# Mutating a minibinder against a Bacillus TetR family regulator

The surface this binder covers is helical, with hydrophobic side chains set among charged ones, many of them acidic. It belongs to a TetR family transcriptional regulator from Bacillus.

Target: MSYGDSREKILAAATRLFQVQGYYGTGLNQIIKESGAPKGSLYYYFPGGKEQLAIEAVNEMSDYIRLKIKESLDAHPDPAESIQLFLKDLSRQFTCPENFEGFPVGLLAAETSLTSENLQKACQNAYQEWENLFAGKLRAAGFSEEKAAEISTVLNAMIEGGIILSLAKKDRMPIIHISKQIPKLLKT

Starting binder, 68 residues: MKLSKKVKKEIKKWLKQKYSGSDEAFDSVLDRIEAIGKEDKIELARIVHRLGRFTFEDYLRFKSIIDQ

Here is the predicted structure of the unmutated complex.
């Protein structure tokens, strides 16, 4: 087994555990056990420990989510339709456990922003990258820079709230409700 | 960018395990990846995402192979 193979397994396991148990509720021993990687390999790949691992998890998930956003936004010229495509795709995570693909950065942001400057900045960058994509789509449709940025922040807040409520209710309907409001939001 | 023969073989093997398609289709995917280059990993991953189901773990696996 190559070291590269072990590295991705450790990162994937850490991401899953951070999503379920949060940053402070997840231990390095549990991550290595869940990953199936050799004991001791975690510090070899991640000499900065749990904080380095969490920052990388946020960055990789941010990039994966950017991929998903780009696919939806490029699928339709109308910003309301394209944002609704993204939300519909996101909502599928809450129909059955096998579909759960991503985790909200919001849990890590809420837990760590007052106690870890490095994790706060990683989460901040993730939100900014996602907002830049939504804002770019809106500007291409004729929205001013200021309005596009404002709406994009609202979208991030609504998506994070929708994810939290969907998890708490075990029901995708909060995201479906958000989706129904998108055309009205963009008319303001 | 120019992918090594080893990396191209590994990507193609992985794609064949996950997706349905002809050798020509997967060779076209490899050509597309080389045209974009390693610097735009999200655009590389979008090429693979369009073939079918593409999870976060698939994204990490793809990057691991590409970064060899």
């Amino acid at each position: 087994m190559s070291y590269g193979d072990s590295r991705e397994k450790i990162l994937a396991a850490a991401t899953r555990l951070f999503q379920v148990q949060g940053y402070y509720g997840t231990g390095l021993n549990q991550i290595i056990k869940e990953s199936g990687a050799p004991k001791g390999s975690l510090y070899y790949y991640f000499p900065g420990g749990k904080e380095q691992l969490a920052i990388e998890a946020v960055n990789e998930m941010s990039d994966y989510i950017r991929l998903k956003i780009k696919e939806s936004l490029d699928a339709h010229p109308d910003p309301a339709e394209s944002i609704q495509l993204f939300l519909k795709d996101l909502s599928r995570q809450f129909t059955c456990p096998e579909n759960f693909e991503g985790f909200p950065v919001g849990l890590l942001a809420a837990e760590t922003s007052l106690t870890s400057e490095n994790l706060q900045k990683a989460c901040q960058n993730a939100y900014q990258e996602w907002e830049n994509l939504f804002a770019g789509k809106l500007r291409a449709a004729g929205f001013s820079e200021e309005k596009a940025a404002e709406i994009s922040t609202v979208l991030n807040a609504m998506i994070e709230g929708g994810i939290i409520l969907s998890l708490a209710k075990k029901d995708r309907m909060p995201i479906i409700h958000i989706s129904k409001q998108i055309p009205k939001l963009l008319k303001t | 960018m120019k992918l090594s023969k080893k990396v191209k073989k590994e990507i193609k093997k992985w794609l064949k395990q996950k997706y349905s398609g002809s050798d020509e289709a997967f060779d076209s995917v490899l050509d597309r990846i080389e045209a974009i280059g390693k610097e735009d990993k999200i655009e590389l991953a979008r090429i693979v995402h369009r073939l079918g189901r593409f999870t976060f773990e698939d994204y990490l696996r793809f990057k691991s192979i590409i970064d060899q």

All structures and outcomes here are computed, and none has been confirmed by experiment. Each step mutates the binder and is compared with the best design so far.

## Step 1: p.Ala45Met, p.Arg50Gln, p.Phe56Arg, p.Glu57Ile

Binder Ala45 grazes target Leu67, while Arg50 and Glu57 form salt bridges with target Glu71 and Arg16. Binder Phe56 nestles among target Thr15, Glu60, Met61 and Tyr64. What do these mutations do to affinity?

Prediction: They lower it sharply. No reliable pose emerges, plausibly because two salt bridges disappear and a charge replaces a well-packed ring.

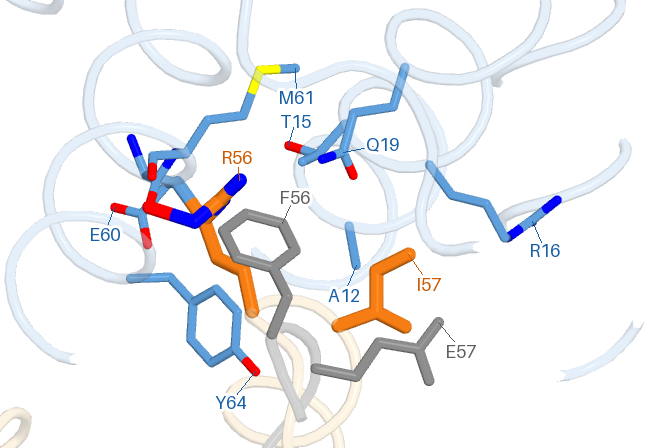
Binder p.Phe56Arg and p.Glu57Ile near target Arg16 and Tyr64, with old side chains gray, new ones orange and target residues blue. Throughout, dashed lines are the polar contacts of just the one model drawn; only those that persist from model to model count as bonds in the text.

## Step 2: p.Ala25Val, p.Glu34Asp, p.His49Asn, p.Arg53Asn

Binder Ala25 and Glu34, in helix 2, make no lasting target contact. His49 rests against target Leu67 and Glu71, and Arg53 brushes target Glu101. Does this set hurt or help binding?

Prediction: It hurts badly, leaving the placement uncertain. Asparagine may cover target Leu67 less well than a ring, though the other mutations could matter too.

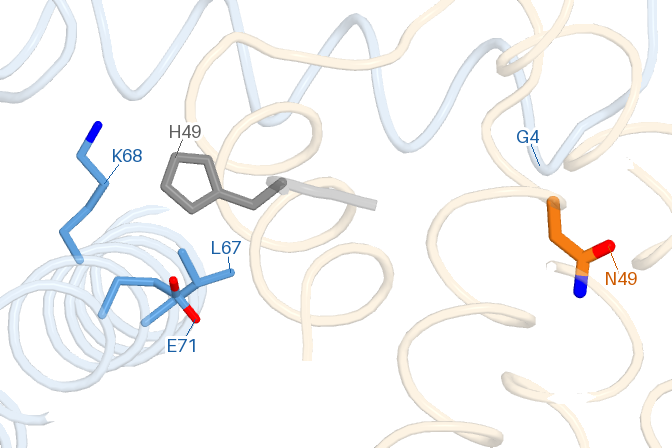
Binder p.His49Asn, overlaid on the earlier pose, near target Leu67 and Glu71.

## Step 3: p.Ile42Trp, p.Arg46His, p.Phe56Tyr, p.Leu60His

Binder Ile42 touches target Asp63, Arg66 and Leu67, and Arg46 bridges to target Glu71 and Asp74. Binder Phe56 adjoins target Met61, while Leu60 meets target Leu11, Ala12 and Glu60. How does affinity change?

Prediction: It probably plunges. No trustworthy complex results. Histidine likely matches neither arginine's reach and charge nor leucine's greasy surface.

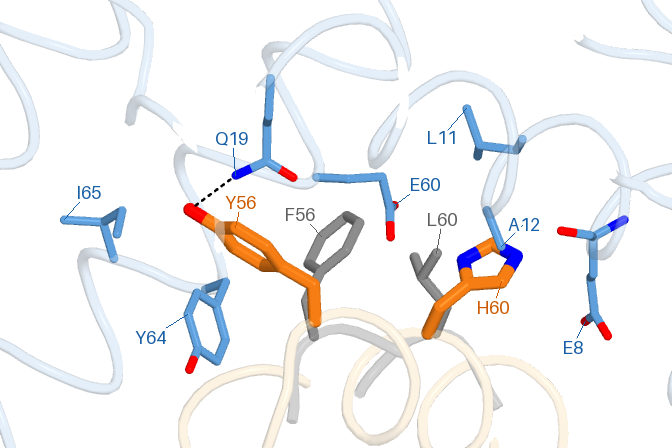
Binder p.Phe56Tyr and p.Leu60His near target Leu11, Ala12 and Tyr64.

## Step 4: p.Ile42Val, p.Arg53Thr, p.Glu57Lys, p.Leu60Phe

Binder Ile42, Arg53, Glu57 and Leu60 lie by target Arg66, Glu101, Arg16 and Leu11, respectively. What does replacing them do to affinity?

Prediction: It lowers it steeply, and docking becomes unreliable. Lysine could repel target Arg16, and phenylalanine may crowd leucine's niche.

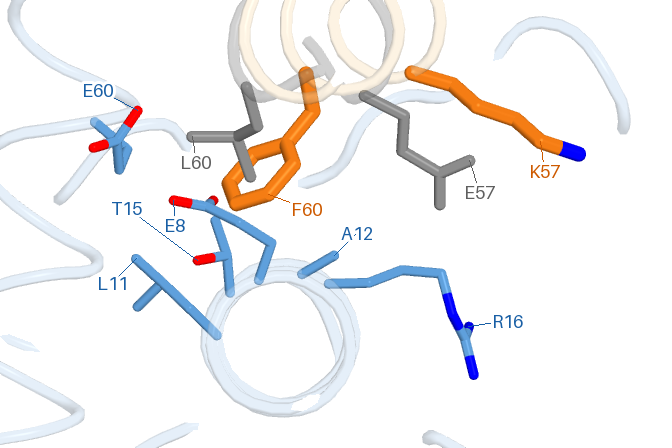
Binder p.Leu60Phe and p.Glu57Lys near target Leu11, Ala12 and Arg16.

## Step 5: p.Ile42Val, p.Glu43Asp

In helix 3, binder Ile42 reaches target Arg66, and Glu43 pairs with target Lys70. Does trimming a carbon from each hurt or help binding?

Prediction: It hurts greatly. The binder has no convincing placement, suggesting that reach matters here even when chemical character is preserved.

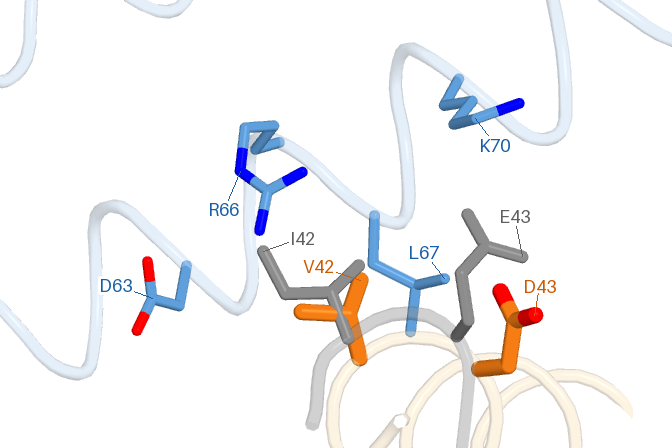
Binder p.Ile42Val and p.Glu43Asp near target Arg66 and Lys70.

## Step 6: p.Glu43Ser, p.Phe54Leu, p.Phe56Glu, p.Glu57Lys

Binder Glu43 and Glu57 pair with target Lys70 and Arg16. Phe54, in a loop, touches target Leu67 and hydrogen-bonds through its backbone to target Tyr64, which Phe56 also contacts. How do these mutations change affinity?

Prediction: They probably cut it drastically. The pose is unresolved. Both charge pairs are removed, and the new glutamate may repel target Glu60.

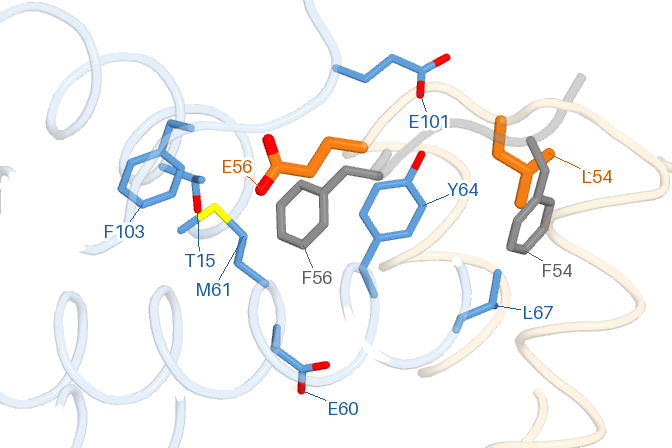
Binder p.Phe56Glu and p.Phe54Leu, overlaid on the earlier pose, near target Glu60, Tyr64 and Leu67.

## Step 7: p.Glu43Pro, p.His49Arg, p.Arg50His, p.Leu60Met

Binder Glu43 bridges to target Lys70, His49 and Arg50 meet target Glu71, and Leu60 sits against target Leu11. What does this combination do to affinity?

Prediction: It lowers it severely, with no dependable binding mode. Proline may distort helix 3 as well as removing a salt bridge.

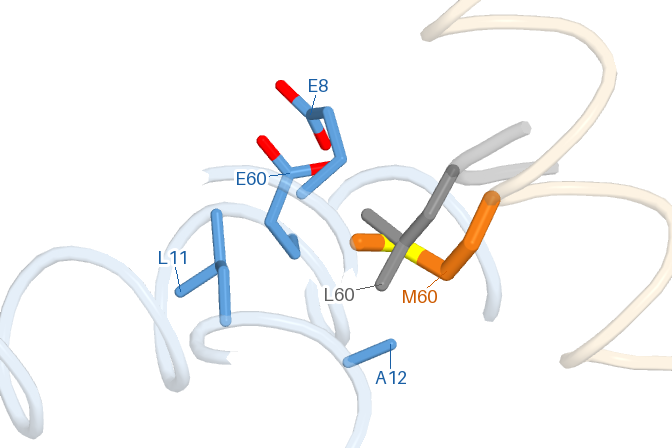
Binder p.Leu60Met near target Leu11, Ala12 and Glu60.

## Step 8: p.Arg46Lys, p.His49Gln, p.Phe56Leu, p.Tyr59Val

Binder Arg46 and His49 share target Leu67 and Glu71. Phe56 and Tyr59 both lean on target Tyr64, with Tyr59 also touching Asp63. Do these swaps hurt or help binding?

Prediction: They hurt heavily, and no clear pose survives. Losing three rings likely thins the packing, and lysine may struggle to engage two acids.

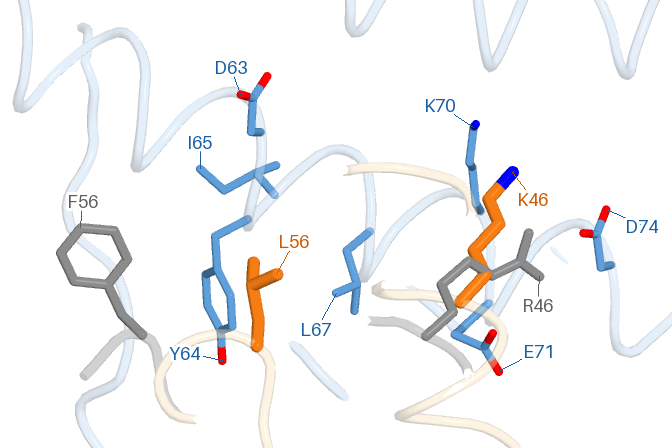
Binder p.Arg46Lys and p.Phe56Leu, overlaid on the earlier pose, near target Tyr64, Glu71 and Asp74.

## Step 9: p.Ile42Val, p.Glu43Asp, p.Ala45Gly, p.His49Tyr

Binder Ile42, Ala45 and His49 all meet target Leu67, Ala45 only lightly, and Glu43 pairs with target Lys70. How does affinity respond?

Prediction: It probably drops a long way. The placement is again uncertain. The pair from step 5 could explain this by itself, obscuring what glycine and tyrosine do.

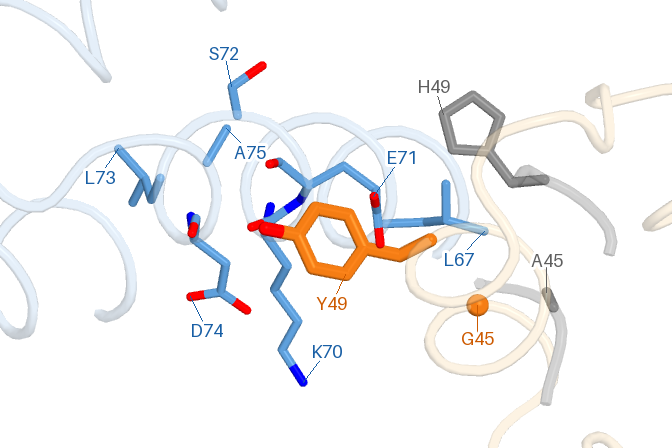
Binder p.His49Tyr and p.Ala45Gly, overlaid on the earlier pose, near target Leu67 and Glu71.

## Step 10: p.Glu43Asp, p.Arg53Lys, p.Thr55Ile, p.Phe56Leu

Binder Glu43 bridges to target Lys70, Arg53 and Thr55 skim target Glu101, and Thr55 and Phe56 adjoin target Tyr64. What happens to affinity?

Prediction: It falls sharply, without a credible complex. A shorter acid and a lost ring are plausible causes, though neither is isolated.

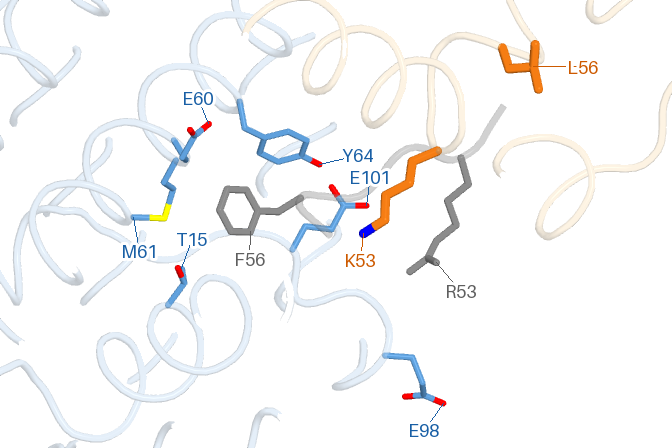
Binder p.Phe56Leu and p.Arg53Lys, overlaid on the earlier pose, near target Met61, Tyr64 and Glu101.

## Step 11: p.Lys16Glu, p.His49Tyr

Binder Lys16, in helix 1, has no persistent target contact, while His49 lies against target Leu67 and Glu71. Does this pair hurt or help binding?

Prediction: It helps, and both mutations carry forward. Tyr49 keeps histidine's contacts and adds target Lys68, while Glu16 stays off the interface. Binder Phe54 and Glu57 lose touch with target Leu67 and Ala12, respectively. The larger ring may cover the target helix better, but the charge reversal could also contribute.

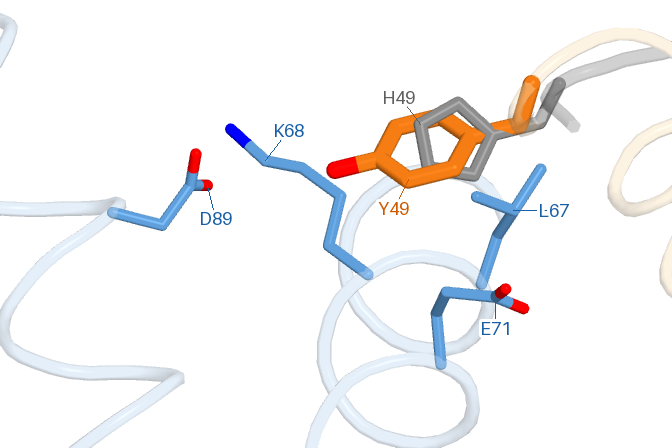
Binder p.His49Tyr near target Leu67, Lys68 and Glu71.

## Step 12: p.Ile11Leu, p.Trp14Phe, p.Leu44Ala, p.Ile47Val

Binder Ile11 and Trp14 sit in helix 1, and Leu44 and Ile47 in helix 3. None consistently touches the target. How do these mutations change affinity?

Prediction: They probably raise it, and all four are kept. The replacements also stay clear of the target, so contacts do not explain the gain. Repacking within the binder is one possibility.

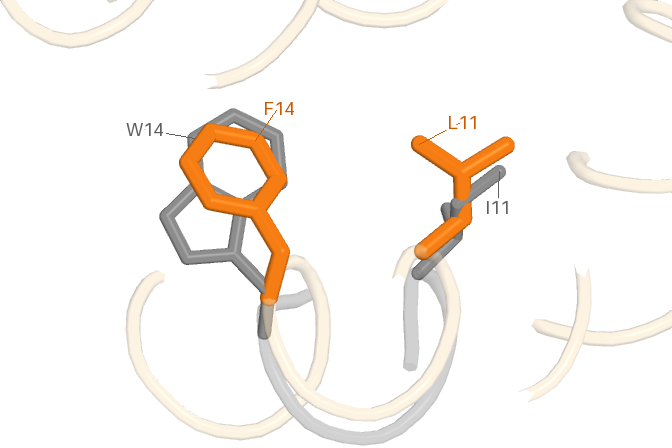
Binder p.Ile11Leu and p.Trp14Phe, with no target residue close enough to draw.

## Step 13: p.Leu11Ile, p.Ile42Val

Binder Leu11, away from the interface, reverts to isoleucine. Ile42 contacts target Asp63, Arg66 and Leu67. What does this pair do to affinity?

Prediction: It lowers it dramatically, and the pose becomes unreliable. Shorter reach at position 42 may combine with altered internal packing.

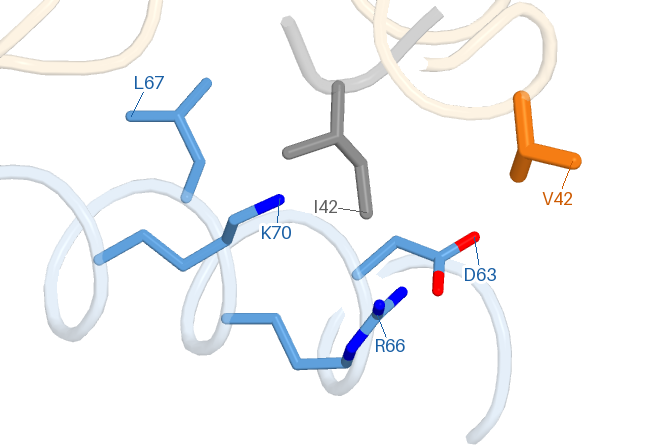
Binder p.Ile42Val, overlaid on the earlier pose, near target Asp63, Arg66 and Leu67.

## Step 14: p.Phe26Leu, p.Ile42Val

Binder Phe26, in helix 2, makes no regular target contact, and Ile42 again spans target Asp63, Arg66 and Leu67. Do these mutations hurt or help binding?

Prediction: They hurt. Leu26 remains off the interface, while Val42 keeps target Asp63 and Leu67 but loses Arg66. That suggests isoleucine's extra carbon is useful, although valine is never tested alone.

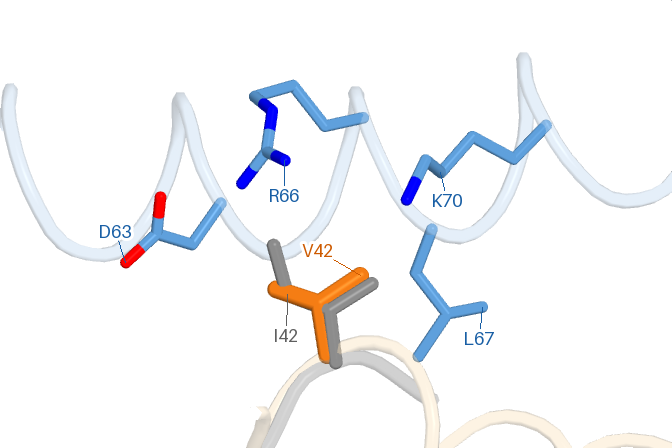
Binder p.Ile42Val near target Asp63, Arg66 and Leu67.

## Step 15: p.Tyr49Val, p.Phe56Ile, p.Tyr59Leu, p.Leu60His

Binder Tyr49 covers target Leu67, Lys68 and Glu71. Phe56 and Tyr59 flank target Tyr64, and Leu60 meets target Leu11 and Ala12. How does affinity change?

Prediction: It probably collapses. No dependable pose remains, perhaps because three rings give way to smaller side chains while a hydrophobic contact turns polar.

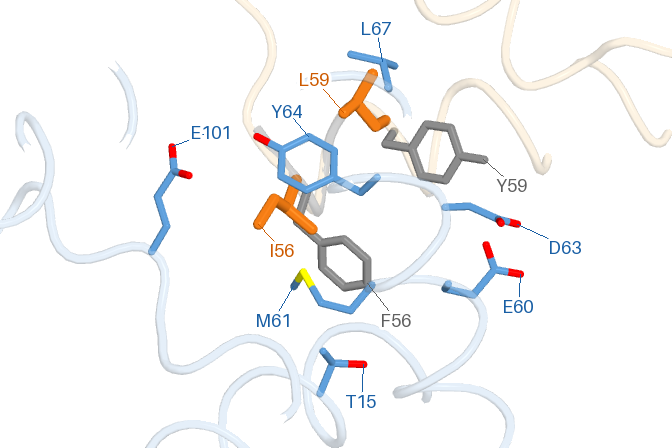
Binder p.Phe56Ile and p.Tyr59Leu, overlaid on the earlier pose, near target Met61, Asp63 and Tyr64.

## The resulting design

The best design comes from step 12 and carries p.Ile11Leu, p.Trp14Phe, p.Lys16Glu, p.Leu44Ala, p.Ile47Val and p.His49Tyr. Its modelled interface is confident, and its predicted binding is far better than the starting binder's.

Final binder: MKLSKKVKKELKKFLEQKYSGSDEAFDSVLDRIEAIGKEDKIEAARVVYRLGRFTFEDYLRFKSIIDQ

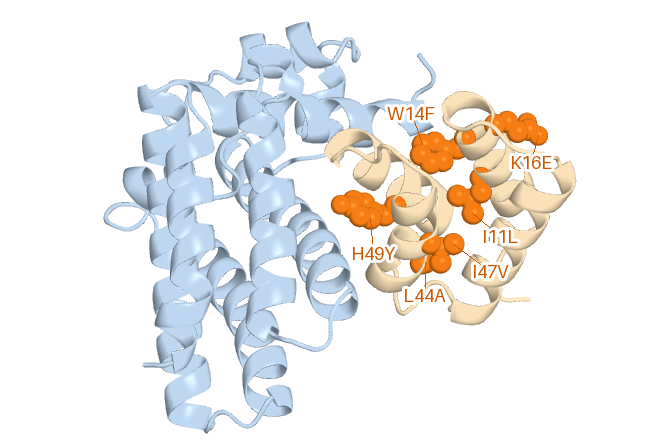
The final complex, with the target pale blue, the binder pale orange and mutated side chains as orange spheres.

## What this target wants

The predictions favor hydrophobic and aromatic packing from helices 3 and 4. Binder Ile42 reaches target Arg66 and Leu67, Tyr49 covers Leu67 and Lys68, Phe56 and Tyr59 flank Tyr64, and Leu60 fits against Leu11 and Ala12.

They also favor long, complementary charges. Binder Glu43 and Glu57 pair with target Lys70 and Arg16. Binder Arg46 and Arg50 engage target Glu71, with Arg46 also reaching Asp74, while Arg61 meets target Asp5 and Glu8, and Lys63 meets target Glu60. Hydrogen bonds link binder Ser64 to target Glu8 and the binder's Phe54 backbone to target Tyr64.

The predictions discourage shortening binder Ile42 or Glu43, breaking salt bridges, and replacing Phe56 or Leu60, though all of these are tested only in combinations. The modelled gains come with the charge pairs intact, a larger ring at position 49, and changes away from the interface.